# A Helical Minibinder on the Strand-and-Loop Face of a Metallo-Endopeptidase

## The surface

The surface at issue is a patch of strands and loops, rich in nonpolar and aromatic side chains, on an ImmA/IrrE family metallo-endopeptidase from Flaviflexus. The sequence used may be only one domain of the protein.

Target sequence: MTESDLIAALEDAGVHVVFLPYPKPGSYWHAHQLIVIDARLSSRWQRCTLAHEAVHAWYGHEGPCAPETEAWVDERAAGLLVTEQAYARAEWLHGPDVHAIADELDVTPWVIEAFQRTLRRVA

Strands supply H16, V18, F19, L20, W29, Q33, L34 and V36. Loops add P21, Y22 and P23, then A31, H32 and R40, while E11 comes from a helix. Most of the patch is greasy or aromatic, with a negative charge at E11 and a positive one at R40.

The binder is a 66-residue helical minibinder.

Starting binder sequence: RKKYKFDFRKFREDVLEEAKDMDPEDRREFAEAMIRIVRKIGPKYDDGSPSDFSDLIEFLERLKRQ

Predicted structure:
């Protein structure tokens, strides 16, 4: 999904997205139905961070989450950003090089790491 | 349809907690952005007192000047 698609879907669900200088990459403020994204991040990092916060919003997560929940959120976010077909082609071209695959697919390395975890679980 | 209430007290608390980690210039930009958002979305919530939104804007204006 594109960043614009994510924002539109979130706004339709009553969740507002704001970009501003922020000490963290992003945050979901459940009590306020608000996602904050650091305006100083690259477009790639903003889109990936937005996908992460969108998963929190859609599942109604409140406050800090356990590490395993954060990992699960990353996996769901990766599924929004990366298709199995695109990943398979990128892995064929570059081998298991996470950074090369991330650059090919225009996502952050953590998205690729999360996507790989979902494949190992199913494989 | 999703439905929720705006928690003004928690919003102020959350804003203060986040702003403590910011230098003065970032804090001013943060407060300015939050003022714009509150003014934009406030009418859509229209489930609370107009004075609650006015109080929130005043709080953010003070934060901007710190």
């Amino acid at each position: 999904m594109t960043e614009s698609d994510l924002i539109a879907a979130l706004e339709d669900a009553g969740v507002h997205v704001v970009f501003l200088p922020y000490p963290k990459p992003g945050s979901y403020w459940h009590a306020h139905q608000l996602i904050v994204i650091d305006a100083r991040l690259s477009s790639r990092w903003q889109r990936c961070t937005l996908a992460h916060e969108a998963v929190h919003a859609w599942y109604g997560h409140e406050g800090p989450c356990a590490p395993e929940t954060e990992a699960w959120v990353d996996e769901r976010a990766a599924g929004l950003l990366v298709t199995e077909q695109a990943y398979a082609r990128a892995e064929w071209l570059h081998g298991p090089d996470v950074h090369a695959i991330a650059d090919e697919l225009d996502v952050t390395p953590w998205v690729i790491e999360a996507f790989q975890r979902t494949l190992r679980r199913v494989a | 349809r999703k439905k929720y209430k705006f928690d003004f007290r928690k919003f102020r608390e959350d804003v203060l907690e986040e702003a403590k980690d910011m230098d003065p210039e970032d804090r001013r930009e943060f407060a300015e952005a939050m003022i714009r958002i509150v003014r934009k979305i406030g009418p859509k919530y229209d489930d609370g007192s107009p004075s609650d939104f006015s109080d929130l804007i005043e709080f953010l204006e003070r934060l901007k000047r710190q």

Structures and binding changes alike were computed by a model that scores predicted interfaces; nothing here was measured. For the starting binder, the first incumbent, the model gave no pose firm enough to read contacts from. Each mutant below was compared with the incumbent of its moment.

## Positions along the starting binder

The first mutant carried S54R, a swap in helix 3 of the binder. It was predicted to bind about as strongly as the incumbent, which stayed in place. Arginine is longer than serine and positively charged, but neither version had a trustworthy pose, so no contact explains the tie.

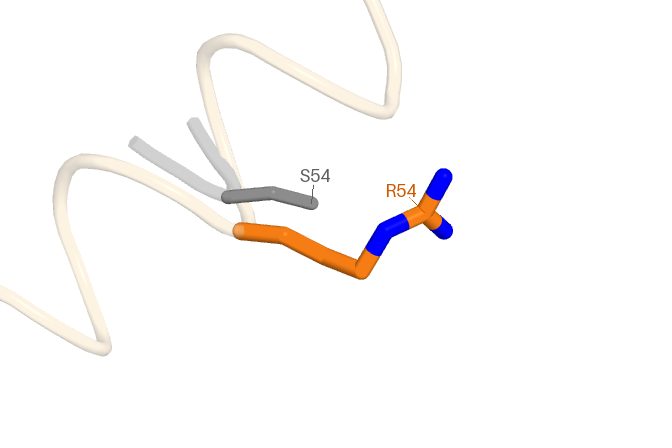
Close-up of S54R, with the old side chain in gray and the new one in orange; no target residue (these are drawn in blue) is close enough to appear. Each close-up shows one of several predicted models, with close polar atoms joined by dashes; a bond that most other predictions lack is treated as absent in the text.

Carrying K10W, in helix 1, the binder was predicted to form a weaker interaction than the incumbent's, and the swap was dropped. It traded a flexible, charged side chain for a bulky aromatic one. Bulk may be poorly accommodated here, though without a reliable pose that is only a guess.

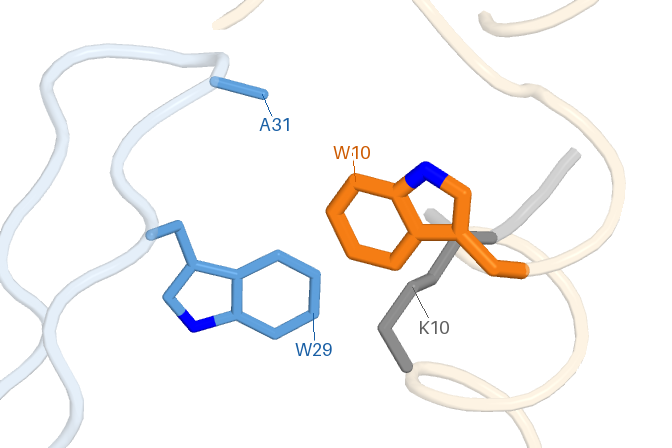
Close-up of K10W, the old binder laid onto the new pose, with target residues W29 and A31.

D7T against the incumbent, judged on predicted binding, was a tie, and D7 was retained. The position lies in the loop before helix 1. Losing aspartate's charge made no clear difference, and the uncertain poses offer no contact to account for that.

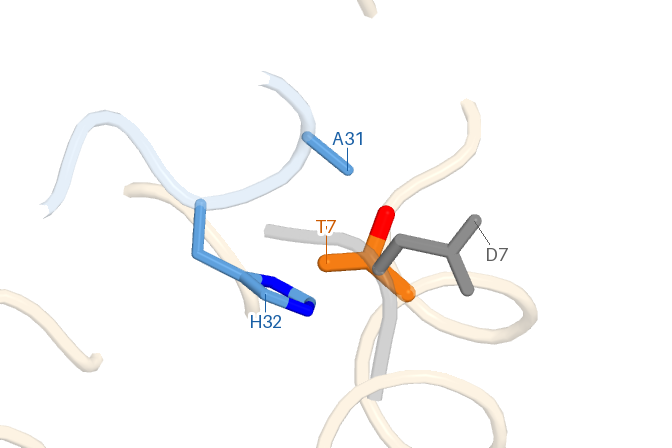
Close-up of D7T, with target residues A31 and H32.

Next came R1N, at the very start of the chain. It was not expected to change binding, and the incumbent stood. A long positive side chain gave way to a short polar one, with no dependable contact before or after.

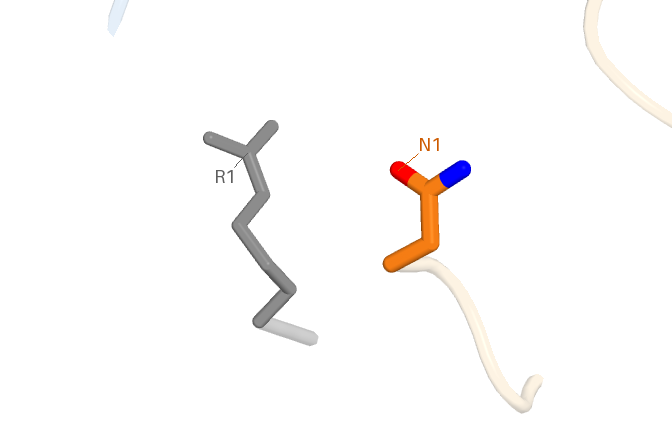
Close-up of R1N, the old binder laid onto the new pose; no target residue is close enough to be drawn.

What Y45R did, in the model's estimate, was leave binding as it was, so Y45 remained. This loop residue follows helix 2. Exchanging an aromatic ring for a positive charge is a drastic change of chemistry, and its small effect would fit a side chain away from the interface, but the pose was too unsure to confirm that.

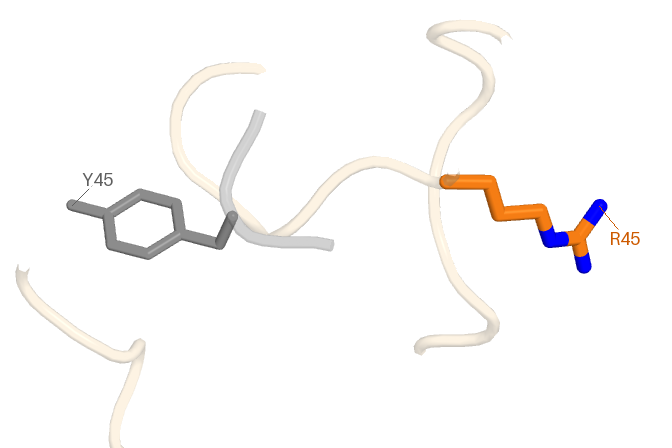
Close-up of Y45R, the old binder laid onto the new pose; no target residue is close enough to be drawn.

The model suggested that I37K, in helix 2, hindered recognition of the target, and I37 was restored. A greasy side chain had become a charged one. The likely reason is that a lysine charge is costly to bury against a nonpolar surface, although no firm contact could be read for either residue.

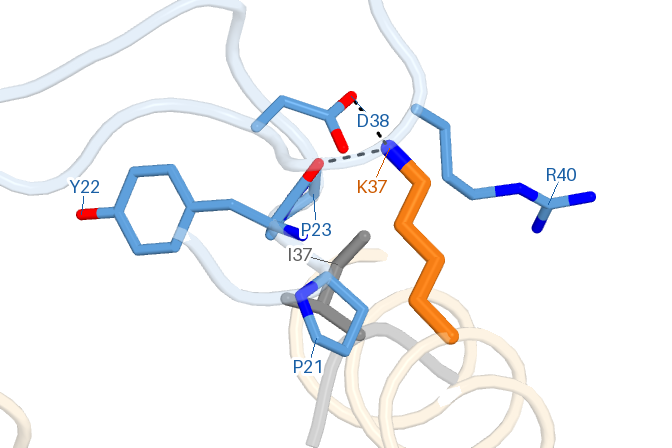
Close-up of I37K, the old binder laid onto the new pose, with target residues P21, Y22, P23, D38 and R40.

D7E returned to the loop before helix 1, and this mutant was predicted to bind as strongly as the incumbent, which was kept. Glutamate preserves the negative charge and adds a little length, a mild change that may explain the tie.

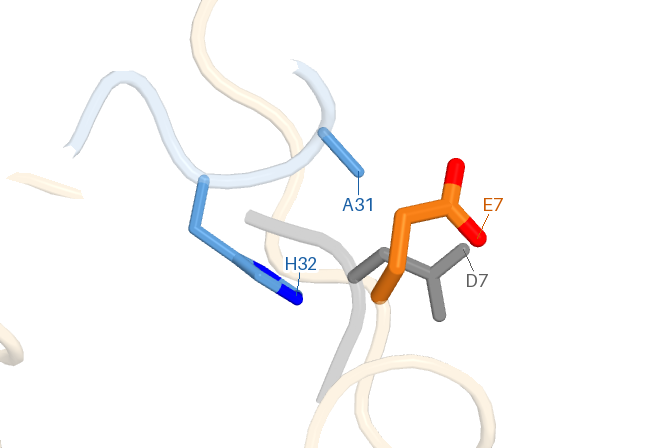
Close-up of D7E, with target residues A31 and H32.

Carrying K5E, in the same loop, the binder was predicted to form an interaction that matched the incumbent's, and K5 stayed. The swap reversed a charge, yet no contact could be assigned with confidence to either side chain.

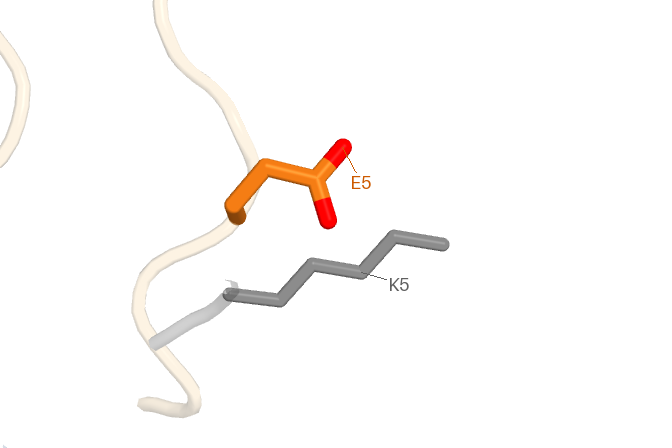
Close-up of K5E; no target residue is close enough to be drawn.

## Helix 2 against the strands

I37F against the incumbent brought a large predicted advantage to the mutant, which became the new incumbent. The pose was now readable: binder F37 lay against target residues H16, V18 and L34. Isoleucine had no reliable pose for comparison, but a larger, aromatic side chain plausibly covers this mixed aromatic and aliphatic surface better.

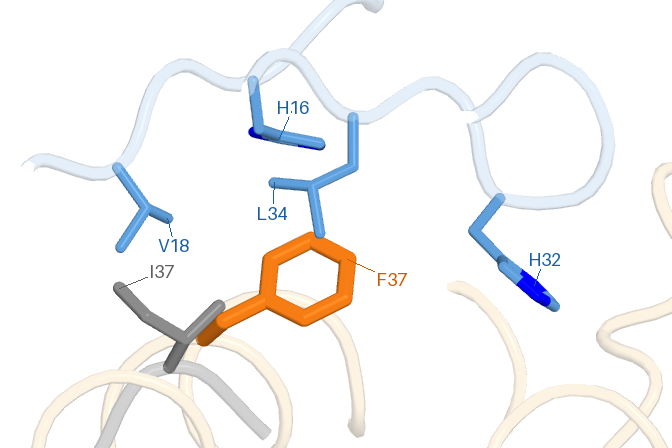
Close-up of I37F, with target residues H16, V18, H32 and L34.

## Helix 1 over W29

With F37 in place, consider D21Q, near the end of helix 1. It was predicted to make no real difference to binding, and D21 was kept. Neither the charged aspartate nor the neutral glutamine held a lasting contact with the target, which fits the tie.

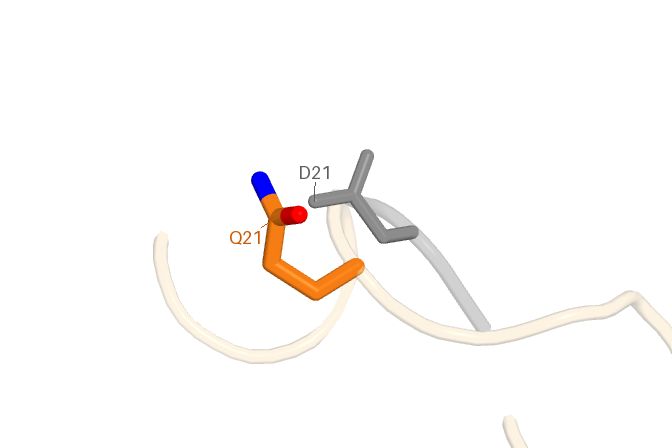
Close-up of D21Q; no target residue is close enough to be drawn.

What D14M did, by prediction, was boost binding, and it was carried forward. D14, in helix 1, had rested against target W29 and hydrogen-bonded to H32. M14 gave up that bond but still covered W29, where a nonpolar side chain probably suits the aromatic ring better than a charged one. Elsewhere, the backbones of binder residues D7 and F11 gained hydrogen bonds to H32, and K10 gained a salt bridge with target E62.

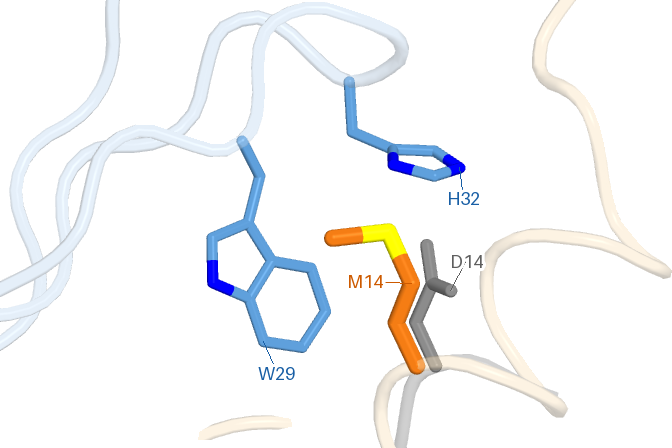
Close-up of D14M, with target residues W29 and H32.

## Both helices together

The next mutant combined four swaps: M14E and E18R in helix 1, with E29I and A33D in helix 2. The model suggested that together they badly hindered recognition, and all four were discarded. In the incumbent, M14 covered W29, E18 touched Y22 and W29 while hydrogen-bonding to Y22 and pairing with K24, E29 met P21, and A33 sat on L20. The mutant had no dependable pose. New charges facing W29 and L20, and a positive one near K24, are plausible causes, but the swaps cannot be judged separately.

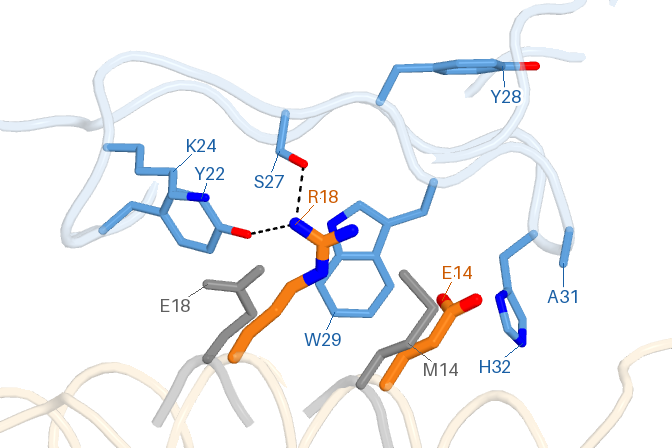
Close-up of E18R and M14E, with target residues Y22, K24, S27, Y28, W29, A31 and H32.

Another four-swap mutant joined K10Q in helix 1 to M34V, K40R and K44L in helix 2. It was predicted to bind far less strongly than the incumbent, which again survived. There, K10 lay against A31 and H32 and paired with E62, M34 covered L20, W29 and L34, K40 paired with E11, and K44 only grazed H16. No trustworthy pose remained. Valine's smaller reach at position 34 may have mattered, but the blame cannot be assigned.

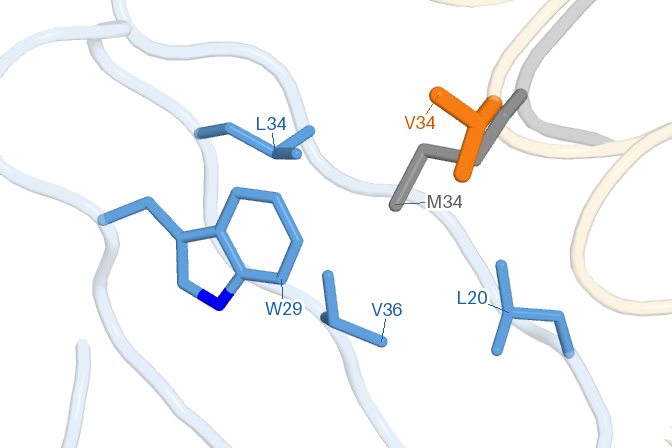
Close-up of M34V, with target residues L20, W29, L34 and V36.

## The proline and tyrosine loop

Carrying K10L and E18V in helix 1, M22L in the loop after it, and E29A in helix 2, the binder was predicted to form a stronger interaction than the incumbent's. All four swaps were adopted. L10 kept H32 but lost A31 and the salt bridge with E62. V18 lost its polar links to Y22 and K24, and its contact with W29, but still touched Y22 and added P23. L22 settled more firmly on Y22 than M22 had, A29 still met P21, and unchanged D21 now reached P23. Trading charge for nonpolar surface probably suits this proline and tyrosine loop, though the gain belongs to the set, not to any one swap.

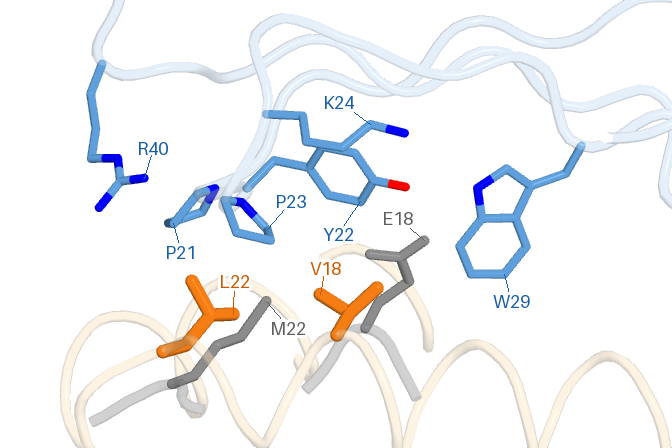
Close-up of E18V and M22L, with target residues P21, Y22, P23, K24, W29 and R40.

## The loop after helix 2

G48K against this new incumbent was a predicted tie, and G48 stayed. Neither glycine nor the long, charged lysine kept a lasting contact with the target, so the lack of effect is unsurprising.

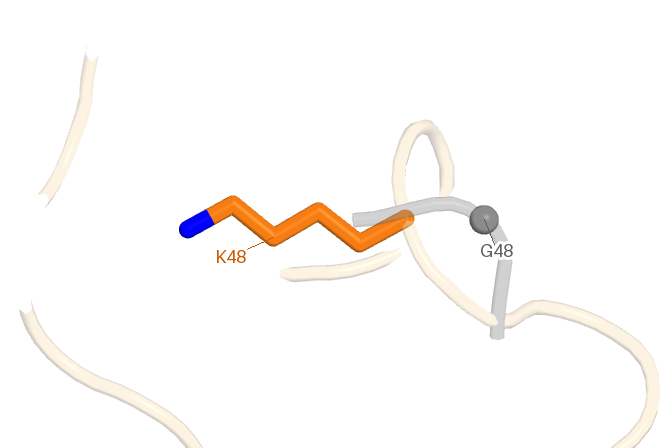
Close-up of G48K; no target residue is close enough to be drawn.

## Fine fit on both helices

Now take M14L and V15I in helix 1, made together with F37Y and K40R in helix 2. The set was predicted to hurt binding, and the incumbent was left unchanged. Yet L14 and I15 still covered W29, as M14 and V15 had. Y37 kept H16, V18 and L34, and its side chain added a hydrogen bond to the backbone of H32. R40 kept the salt bridge with E11 and also touched H16. The contacts do not explain the loss, and no single swap can be blamed.

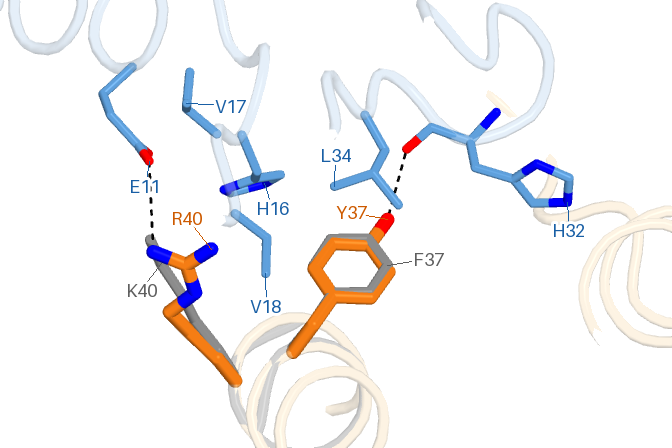
Close-up of F37Y and K40R, with target residues E11, H16, V17, V18, H32 and L34.

What A33T did, in the model's view, was leave binding as it was, so A33 remained. Alanine in helix 2 rested on L20; threonine did the same and also reached V18. Threonine is only slightly larger, and the extra contact brought no clear benefit.

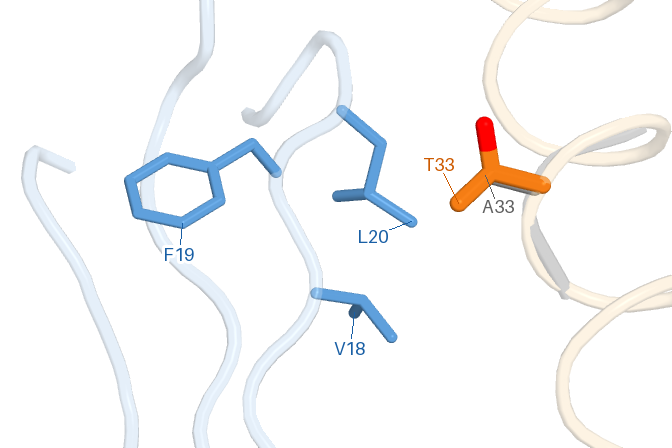
Close-up of A33T, with target residues V18, F19 and L20.

## The final interface

The overall best was therefore the mutant that brought in L10, V18, L22 and A29 on top of F37 and M14. It was predicted to bind far more strongly than the starting binder, with a confident interface.

Final binder sequence: RKKYKFDFRLFREMVLEVAKDLDPEDRRAFAEAMIRFVRKIGPKYDDGSPSDFSDLIEFLERLKRQ

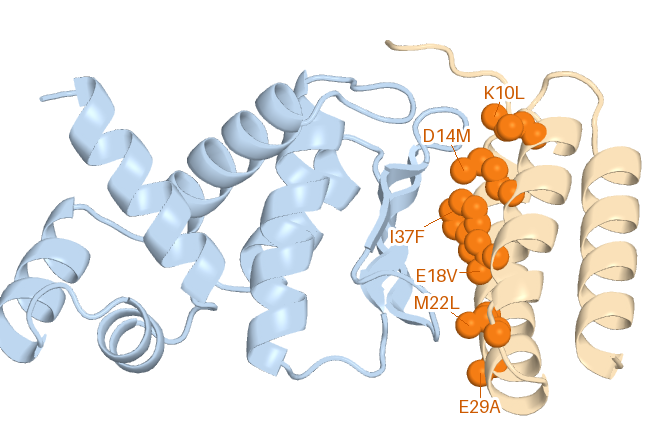
The whole final complex, target in pale blue and binder in pale orange, with the side chains that differ from the start as orange spheres.

## What this target wants from a binder

The predictions favor two helices presenting mostly nonpolar side chains to the patch. At the center, position 37 wants a large aromatic: phenylalanine far surpassed isoleucine, while lysine fell below it. Tyrosine kept phenylalanine's contacts, but appeared only in a weaker set, so its own merit is unsettled.

Over W29, the predictions favor methionine to aspartate at position 14. Leucine there remains unresolved, and glutamate appeared only in a set that failed badly. F11 and V15 share this surface. M34 bridges L20, W29 and L34, and a shorter valine is a doubtful choice. Beside it, position 33 accepts alanine or threonine; aspartate looks risky, though it was never tested alone.

Near P21, Y22 and P23, compact nonpolar side chains at positions 18, 22 and 29 look favorable as a group, together with leucine at position 10. Tryptophan at position 10 is best avoided. F30 also covers L20 and Y22.

Charge has a place at the rim, where K40 pairs with E11 and D26 with R40. Arginine at position 40 can keep the E11 pairing, but both sets containing it were weaker, so lysine is the safer choice. Close to H32, D7 contributes through its backbone, which may be why changes to its side chain mattered little. The broad lesson is to match greasy surface with well-sized greasy side chains, and to keep charges where the target offers a partner.